Interviewer: The target is nucleoid-associated protein CL889_04565, from the Terrabacteria group.

Target sequence: MKWKQPQPKGNRNLLKQAQQIQSQIAKAQEEMDIAKVESSAGGGAVKVIATGKQTIDSITIDPSVIDAEDIDLLQDLIMTAVNDALEKSKALVNERMGAITGGLGLPGIL

Starting minibinder: GYNIESPFNAKLIFEEDENGGYYQEFWLSLDGKNEFKLLEADFDGNPRPDYYTALQATYLVVKSLKKYMDEELAKKLKEFMKKIEKEMKKVLQ

Computed backbone of the complex, before any changes:
């Protein structure tokens, strides 16, 4: 007989927990792909919505900051809002993944 | 208003440094003279999402600005948006 030995109950329990975390991570990644964050600059004159997969969903620009005599302001607001939205997106994903691995009853299992 | 000349009003700068690092900048001009940097991304081992994100952001900025432009400029911006759409499709396959 060349069968594997049965695994101890502790190893089977750890395998089950690892499978549950893997499933939770996969589900969270799918949720994050469609999750949205919003950033704004200039008191709401520029608004950017980004997704959890680091893509841009929308940009809205108020005409009050579309001024050929002050393009530097428009540039600054767009860059600020876009970069902030992408950073918020990264933070959201990191927080969500941390909550799954640290808060769902699998301490010490990676 | 505003007078934006397309397609010469946008630049994608794509540069490799001496150490094999790499960065990308996307610039837009609303008046054909003054340029603004829409997005800056470094190639630190995953350049495709950064390039695609720059294309998305450019597309959406142009789309938002087009609404406030006169008919002639809005038409040029629409043509520029189509070029951006083609490039986005290439990046995705």
């Amino acid at each position: 007989m060349k069968w594997k030995q049965p695994q101890p109950k502790g190893n089977r329990n750890l395998l089950k927990q690892a499978q549950q975390i893997q499933s939770q991570i996969a589900k969270a990644q799918e949720e994050m792909d469609i999750a949205k964050v919003e950033s704004s600059a200039g008191g709401g004159a520029v608004k950017v919505i980004a997704t959890g997969k680091q893509t841009i969903d929308s940009i809205t620009i108020d005409p009050s900051v579309i001024d050929a005599e002050d393009i530097d302001l428009l540039q600054d607001l767009i860059m600020t809002a876009v970069n902030d939205a992408l950073e918020k997106s990264k933070a959201l994903v990191n927080e969500r993944m941390g909550a799954i691995t640290g808060g769902l009853g699998l301490p010490g299992i990676l | 208003g505003y007078n934006i000349e397309s397609p010469f009003n946008a630049k994608l700068i794509f540069e490799e440094d001496e150490n094999g690092g790499y960065y990308q900048e996307f610039w837009l001009s609303l008046d054909g003279k003054n340029e603004f940097k829409l997005l800056e991304a470094d190639f630190d081992g995953n350049p495709r999402p950064d390039y695609y994100t720059a294309l998305q952001a450019t597309y959406l900025v142009v789309k938002s600005l087009k609404k406030y432009m006169d008919e002639e400029l809005a038409k040029k911006l629409k043509e520029f948006m189509k070029k951006i759409e083609k490039e986005m499709k290439k990046v995705l396959q």

All structures and outcomes discussed here are computed predictions, plausible but unconfirmed by measurement.

What happens on changing binder leucine 60 to valine?

Designer: The mutant scores far below the starting design, our template. Leu60, in the binder's first helix, rests against target Ile56, Ser58 and Ile59. With valine, no reliable binding arrangement emerges. Its shorter, beta-branched side chain may both lack reach and suit the helix less well.

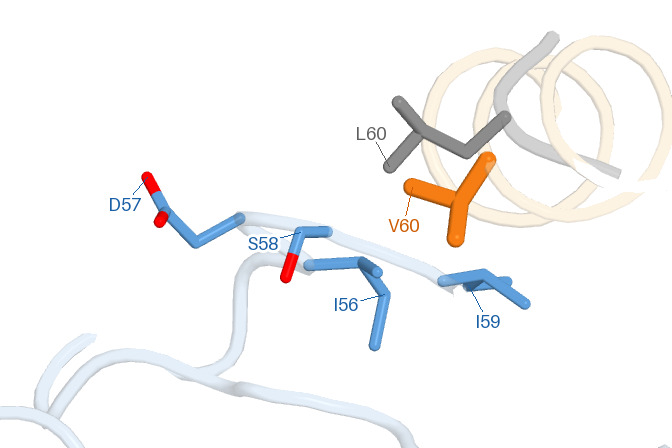
Binder leucine 60 to valine, with the old side chain gray, the new one orange, and target Ile56, Ser58 and Ile59 blue. The close-ups each come from a single predicted structure, whose polar contacts are dashed; the text follows the consensus of the predictions, so the two can differ.

Interviewer: What about aspartate 31 to methionine, leucine 38 to phenylalanine and tyrosine 68 to isoleucine?

Designer: The calculation strongly disfavors them. In the template, strand residue Leu38 meets target Ile78, helical Tyr68 covers target Pro63 and Ile66, and loop residue Asp31 has no lasting partner. The mutant's placement is uncertain. Reshaping two hydrophobic contacts could explain that, but no single edit can be blamed.

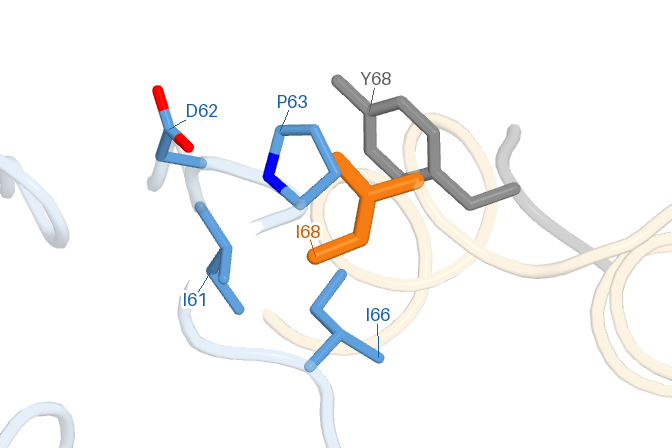
Binder tyrosine 68 to isoleucine, with target Pro63 and Ile66.

Interviewer: And tyrosine 2 to arginine, lysine 37 to alanine and leucine 38 to methionine?

Designer: That is expected to reduce affinity sharply. These binder strand residues originally touch target Ile66, Met79 and Ile78, respectively. The mutant has no convincing fit, perhaps because losing a ring and lysine's long carbon chain leaves those nonpolar residues less covered.

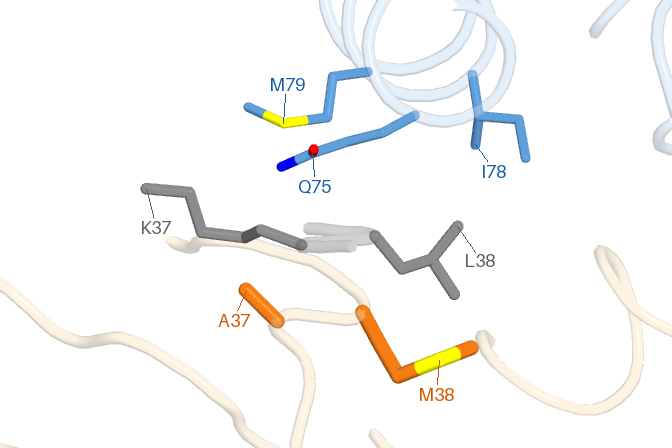
Binder leucine 38 to methionine and lysine 37 to alanine, with target Ile78 and Met79.

Interviewer: How do aspartate 31 to valine, leucine 38 to methionine and tyrosine 68 to tryptophan fare?

Designer: They score far below the template, and the complex is poorly defined. Tryptophan may be too bulky beside target Pro63 and Ile66, or flexible methionine may fit target Ile78 less well. Their effects cannot be separated from the loop edit.

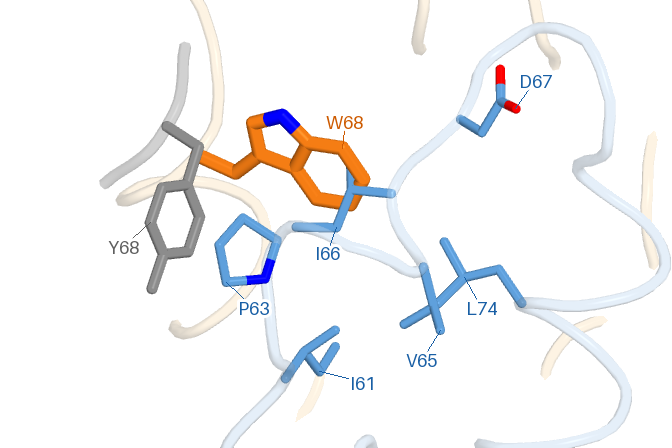
Binder tyrosine 68 to tryptophan, with target Pro63 and Ile66.

Interviewer: What does valine 61 to glutamine do alone?

Designer: It is predicted to impair binding severely. Val61, on the binder helix, nestles against target Ile59 and Ile78, whereas the mutant cannot be placed reliably. Burying a polar amide between isoleucines probably costs hydrogen bonds to water without replacing them.

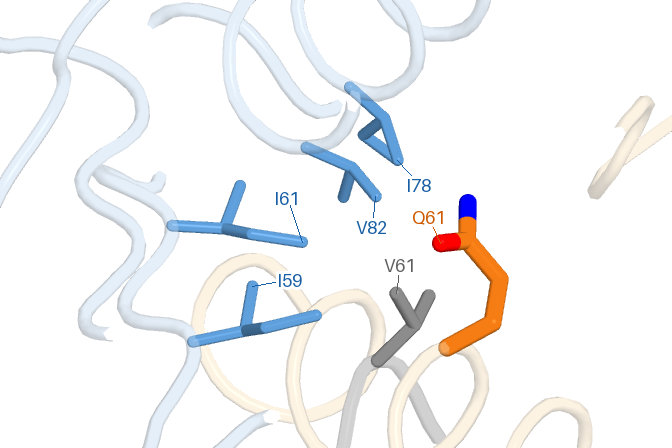
Binder valine 61 to glutamine, with target Ile59 and Ile78.

Interviewer: And leucine 60 to tyrosine?

Designer: The calculation heavily disfavors it. Leucine's fit against target Ile56, Ser58 and Ile59 gives way to an uncertain arrangement. A rigid ring with a hydroxyl may be too much for this space.

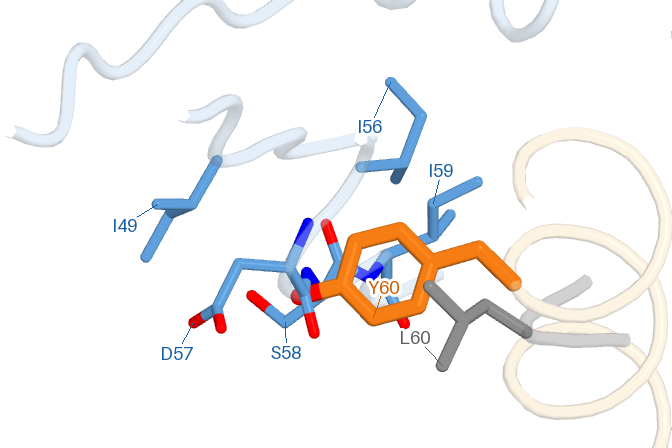
Binder leucine 60 to tyrosine, with target Ile56, Ser58 and Ile59.

Interviewer: What about leucine 60 to alanine?

Designer: This also scores far below the template, without a dependable placement. A methyl group probably cannot span target Ile56 and Ile59. Together with valine and tyrosine, it suggests that the site prefers leucine's particular size and shape.

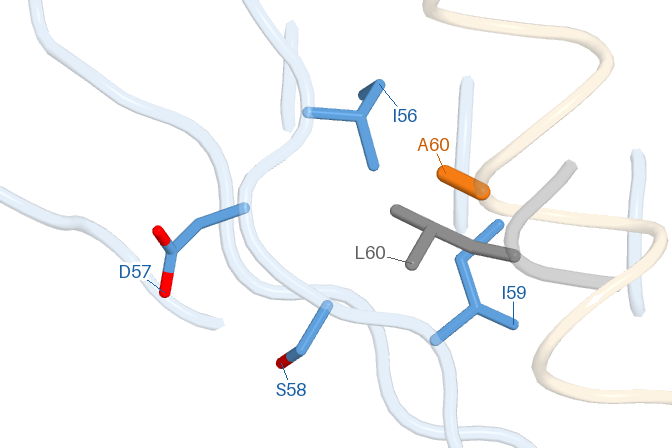
Binder leucine 60 to alanine, with target Ile56, Ser58 and Ile59.

Interviewer: Suppose we combine tyrosine 2 to glutamate, asparagine 34 to glutamate and leucine 38 to asparagine?

Designer: That is expected to reduce affinity greatly. Binder Asn34, in a loop, has no persistent contact, but the other edits put polar groups where the template covers target Ile66 and Ile78. Lost hydrophobic burial may be why no clear complex emerges.

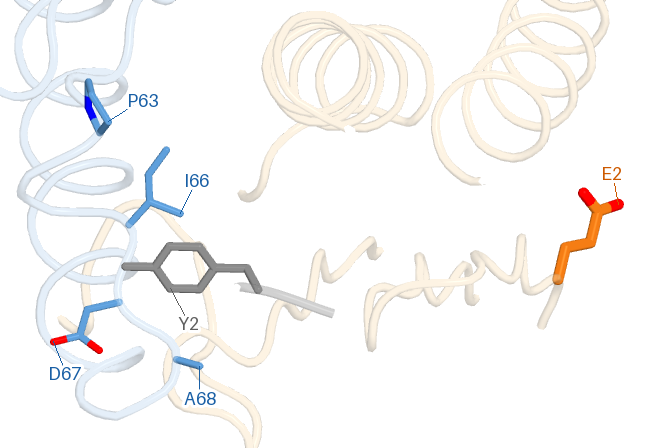
Binder tyrosine 2 to glutamate, with target Ile66 and Asp67.

Interviewer: And tyrosine 2 to glutamate, lysine 37 to tyrosine and alanine 57 to proline?

Designer: The mutant is strongly disfavored by the calculation, and its position is unresolved. Binder Ala57 only grazes target Ile56 and Ile59, but proline could distort its helix. Replacing the side chains that meet target Ile66 and Met79 may also contribute.

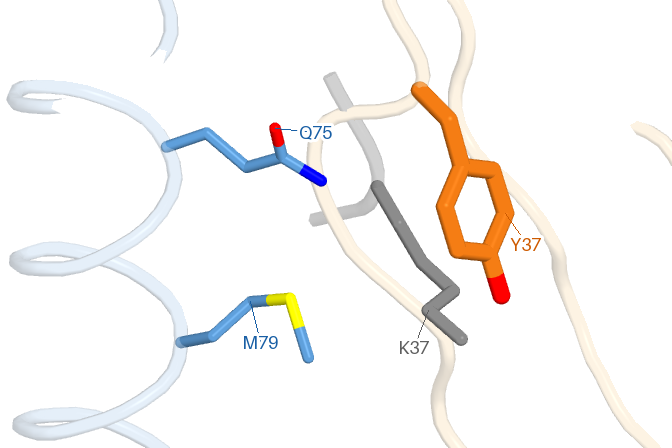
Binder lysine 37 to tyrosine, with target Gln75 and Met79.

Interviewer: What comes of tyrosine 2 to lysine, phenylalanine 36 to histidine and aspartate 42 to tyrosine?

Designer: It scores below the template, and the binder sits differently. Its residue 2 loses target Ile66, while residue 36 leaves target Gln75 and Ile78 for Thr101 and Gly102. Binder position 42, previously unengaged, meets target Gln5 and Pro6. Which strand edit drives the move is unclear.

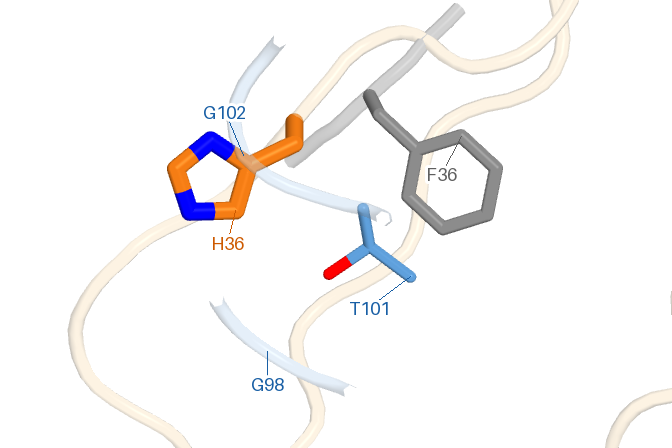
Binder phenylalanine 36 to histidine, with target Thr101 and Gly102.

Interviewer: How about asparagine 34 to lysine, alanine 57 to aspartate and leucine 65 to tyrosine?

Designer: They are predicted to impair binding greatly, leaving no trustworthy arrangement. Leu65 on the binder helix normally lies against target Ile61 and Ile66. Tyrosine might crowd them, while aspartate would bring a charge near target Ile56 and Ile59.

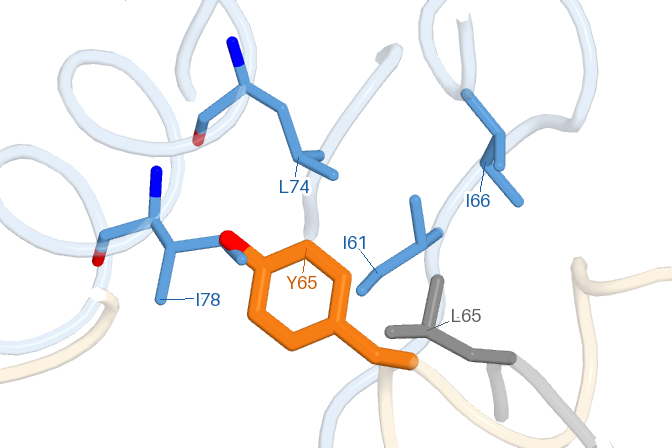
Binder leucine 65 to tyrosine, with target Ile61 and Ile66.

Interviewer: And leucine 65 to glutamate by itself?

Designer: It scores far below the template. The binder no longer settles into a definite position, plausibly because a carboxylate is costly to bury against target Ile61 and Ile66, where leucine offers a matching nonpolar surface.

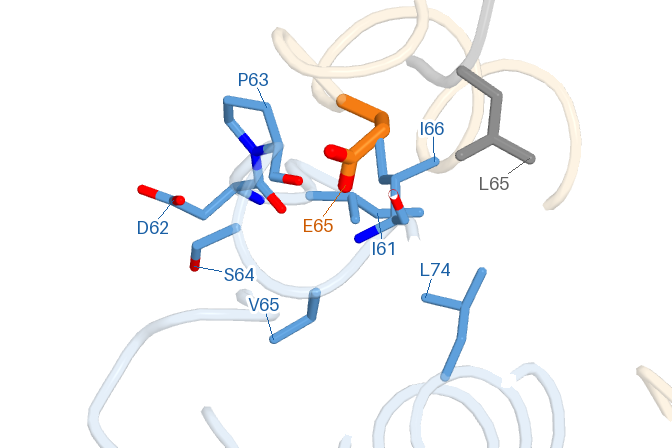
Binder leucine 65 to glutamate, with target Ile61 and Ile66.

Interviewer: What about phenylalanine 36 to histidine by itself?

Designer: That is expected to enhance affinity, and the mutant becomes the template. This strand position trades packing against target Gln75 and Ile78 for Ile71, and binder Lys37 loses its contact with target Met79. A smaller, more polar ring may suit the spot, though the contacts alone do not explain the gain. The earlier loss with His36 apparently depends on its companion edits.

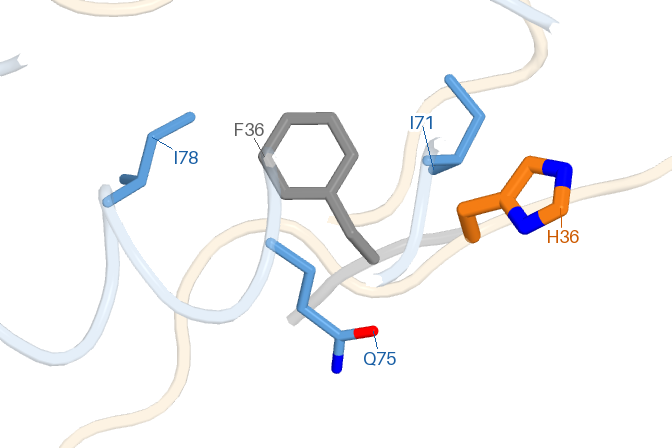
Binder phenylalanine 36 to histidine, with target Ile71, Gln75 and Ile78.

Interviewer: What follows from alanine 57 to glycine, leucine 60 to valine and valine 61 to leucine?

Designer: The calculation strongly disfavors this set and finds no secure fit. All three lie on the helix face toward target Ile59. Val60 already fares poorly alone, while glycine could loosen the helix and Leu61 could crowd target Ile78.

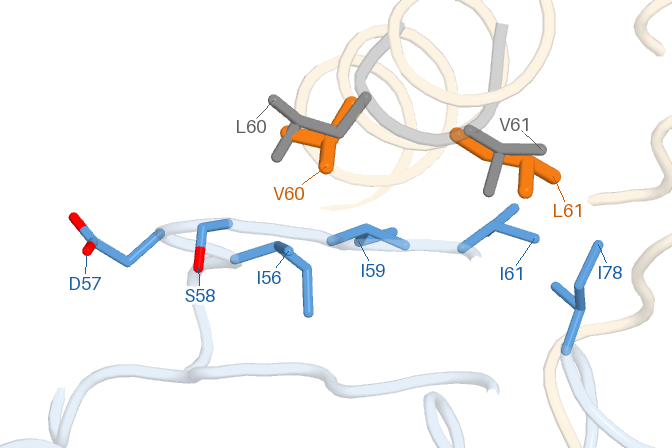
Binder leucine 60 to valine and valine 61 to leucine, with target Ile56, Ile59 and Ile78.

Interviewer: And proline 49 to arginine?

Designer: It is predicted to impair binding severely. Pro49, in the binder's first helix, has no regular target partner. With arginine, the binder shifts position and the new side chain merely brushes target Asn11. The contacts leave that shift unexplained.

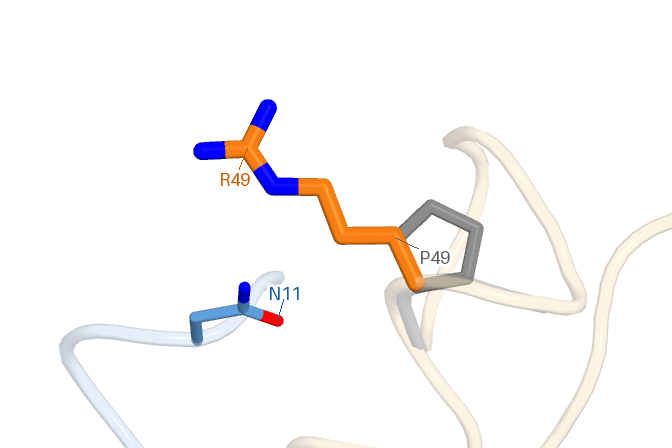
Binder proline 49 to arginine, with target Asn11.

Interviewer: What about leucine 28 to alanine, alanine 41 to valine and proline 49 to arginine?

Designer: This mutant scores above the template and replaces it, keeping His36. Binder Arg49 now hydrogen-bonds to target Gln54. On the fourth strand, Val41 lightly touches target Val82, Asn83 and Leu86, where alanine only skims Asn83. Binder position 28, on the third strand, has no stable target contact either way.

Elsewhere, binder Lys37 regains target Met79, binder Val61 loses target Ile59, and binder Ser64 moves its hydrogen bond from the backbone of target Ile61 to that of Ile59. Since arginine alone is disfavored, one or both strand edits may adjust the fit to accommodate it.

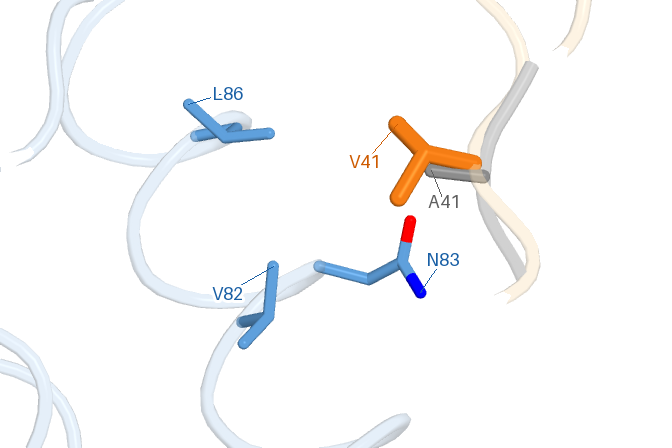
Binder alanine 41 to valine, with target Val82, Asn83 and Leu86.

Interviewer: How do leucine 12 to glutamine, serine 64 to asparagine and lysine 67 to glutamate compare?

Designer: They are expected to reduce affinity sharply, with no well-defined complex. Asparagine may be too large to copy serine's bond to the backbone of target Ile59. Binder Leu12, in a strand, and helical Lys67 lack consistent target contacts, but changing them could affect the fold.

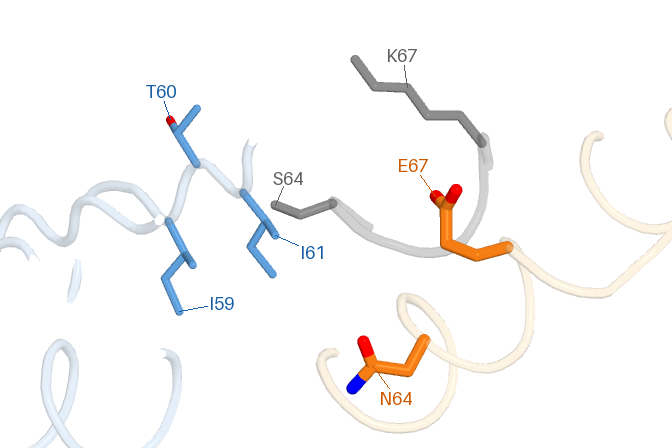
Binder serine 64 to asparagine and lysine 67 to glutamate, with target Ile59, Thr60 and Ile61.

Interviewer: And leucine 30 to phenylalanine, valine 41 to asparagine and arginine 49 to asparagine?

Designer: The mutant scores far below the template and docks differently. Binder loop residue 30 leaves target Ile71 for Asn94 and Met97, binder Asn41 meets target Leu14, and the bond to target Gln54 disappears. Altering three contact points together may undermine the previous fit.

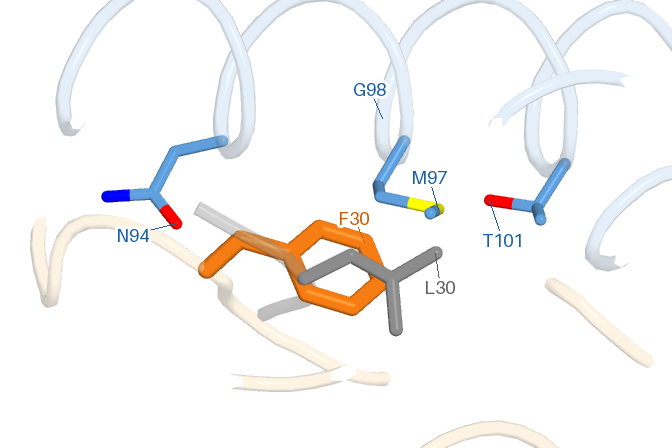
Binder leucine 30 to phenylalanine, with target Asn94 and Met97.

Interviewer: Which design is best overall?

Designer: The one carrying leucine 28 to alanine, phenylalanine 36 to histidine, alanine 41 to valine and proline 49 to arginine. It scores far above the start, with a confidently predicted interface.

Its sequence: GYNIESPFNAKLIFEEDENGGYYQEFWASLDGKNEHKLLEVDFDGNPRRDYYTALQATYLVVKSLKKYMDEELAKKLKEFMKKIEKEMKKVLQ

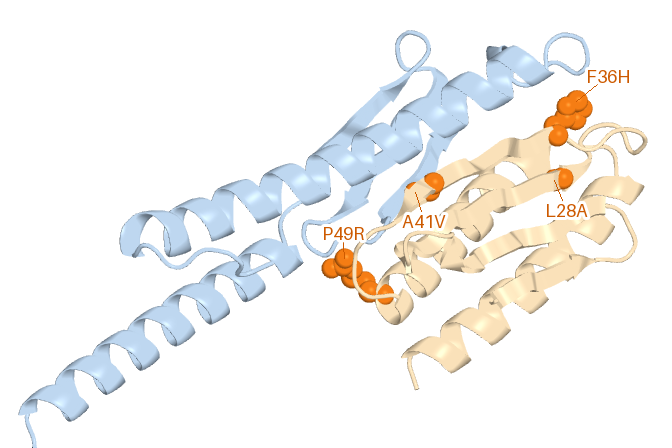
The whole final complex, with the target pale blue, the binder pale orange and side chains differing from the start as orange spheres.

Interviewer: What does this target want from a binder?

Designer: The predictions favor a helix with closely fitted nonpolar side chains: Leu60 against target Ile56 and Ile59, Val61 against target Ile78, Leu65 against target Ile61 and Ile66, and the Tyr68 ring over target Pro63. Alongside them, the binder's polar Thr53, Gln56 and Ser64 hydrogen-bond to the target backbone.

The binder's fourth strand adds mixed chemistry. His36 touches target Ile71 and bonds to Gln75, while binder Lys37, Leu39 and Glu40 together cover target Ile78, Met79 and Val82. From the loops, Leu30 meets target Ile71 and Asp44 forms a salt bridge with target Lys90. Binder Arg49 is favored only in the mutant that also has Ala28 and Val41.

The clearest predicted things to avoid are resizing binder Leu60 and putting polar or charged groups at positions 61 or 65. Combined edits also suggest, less directly, avoiding helix breakers at 57 and replacements for Leu38, Ser64 or Tyr68.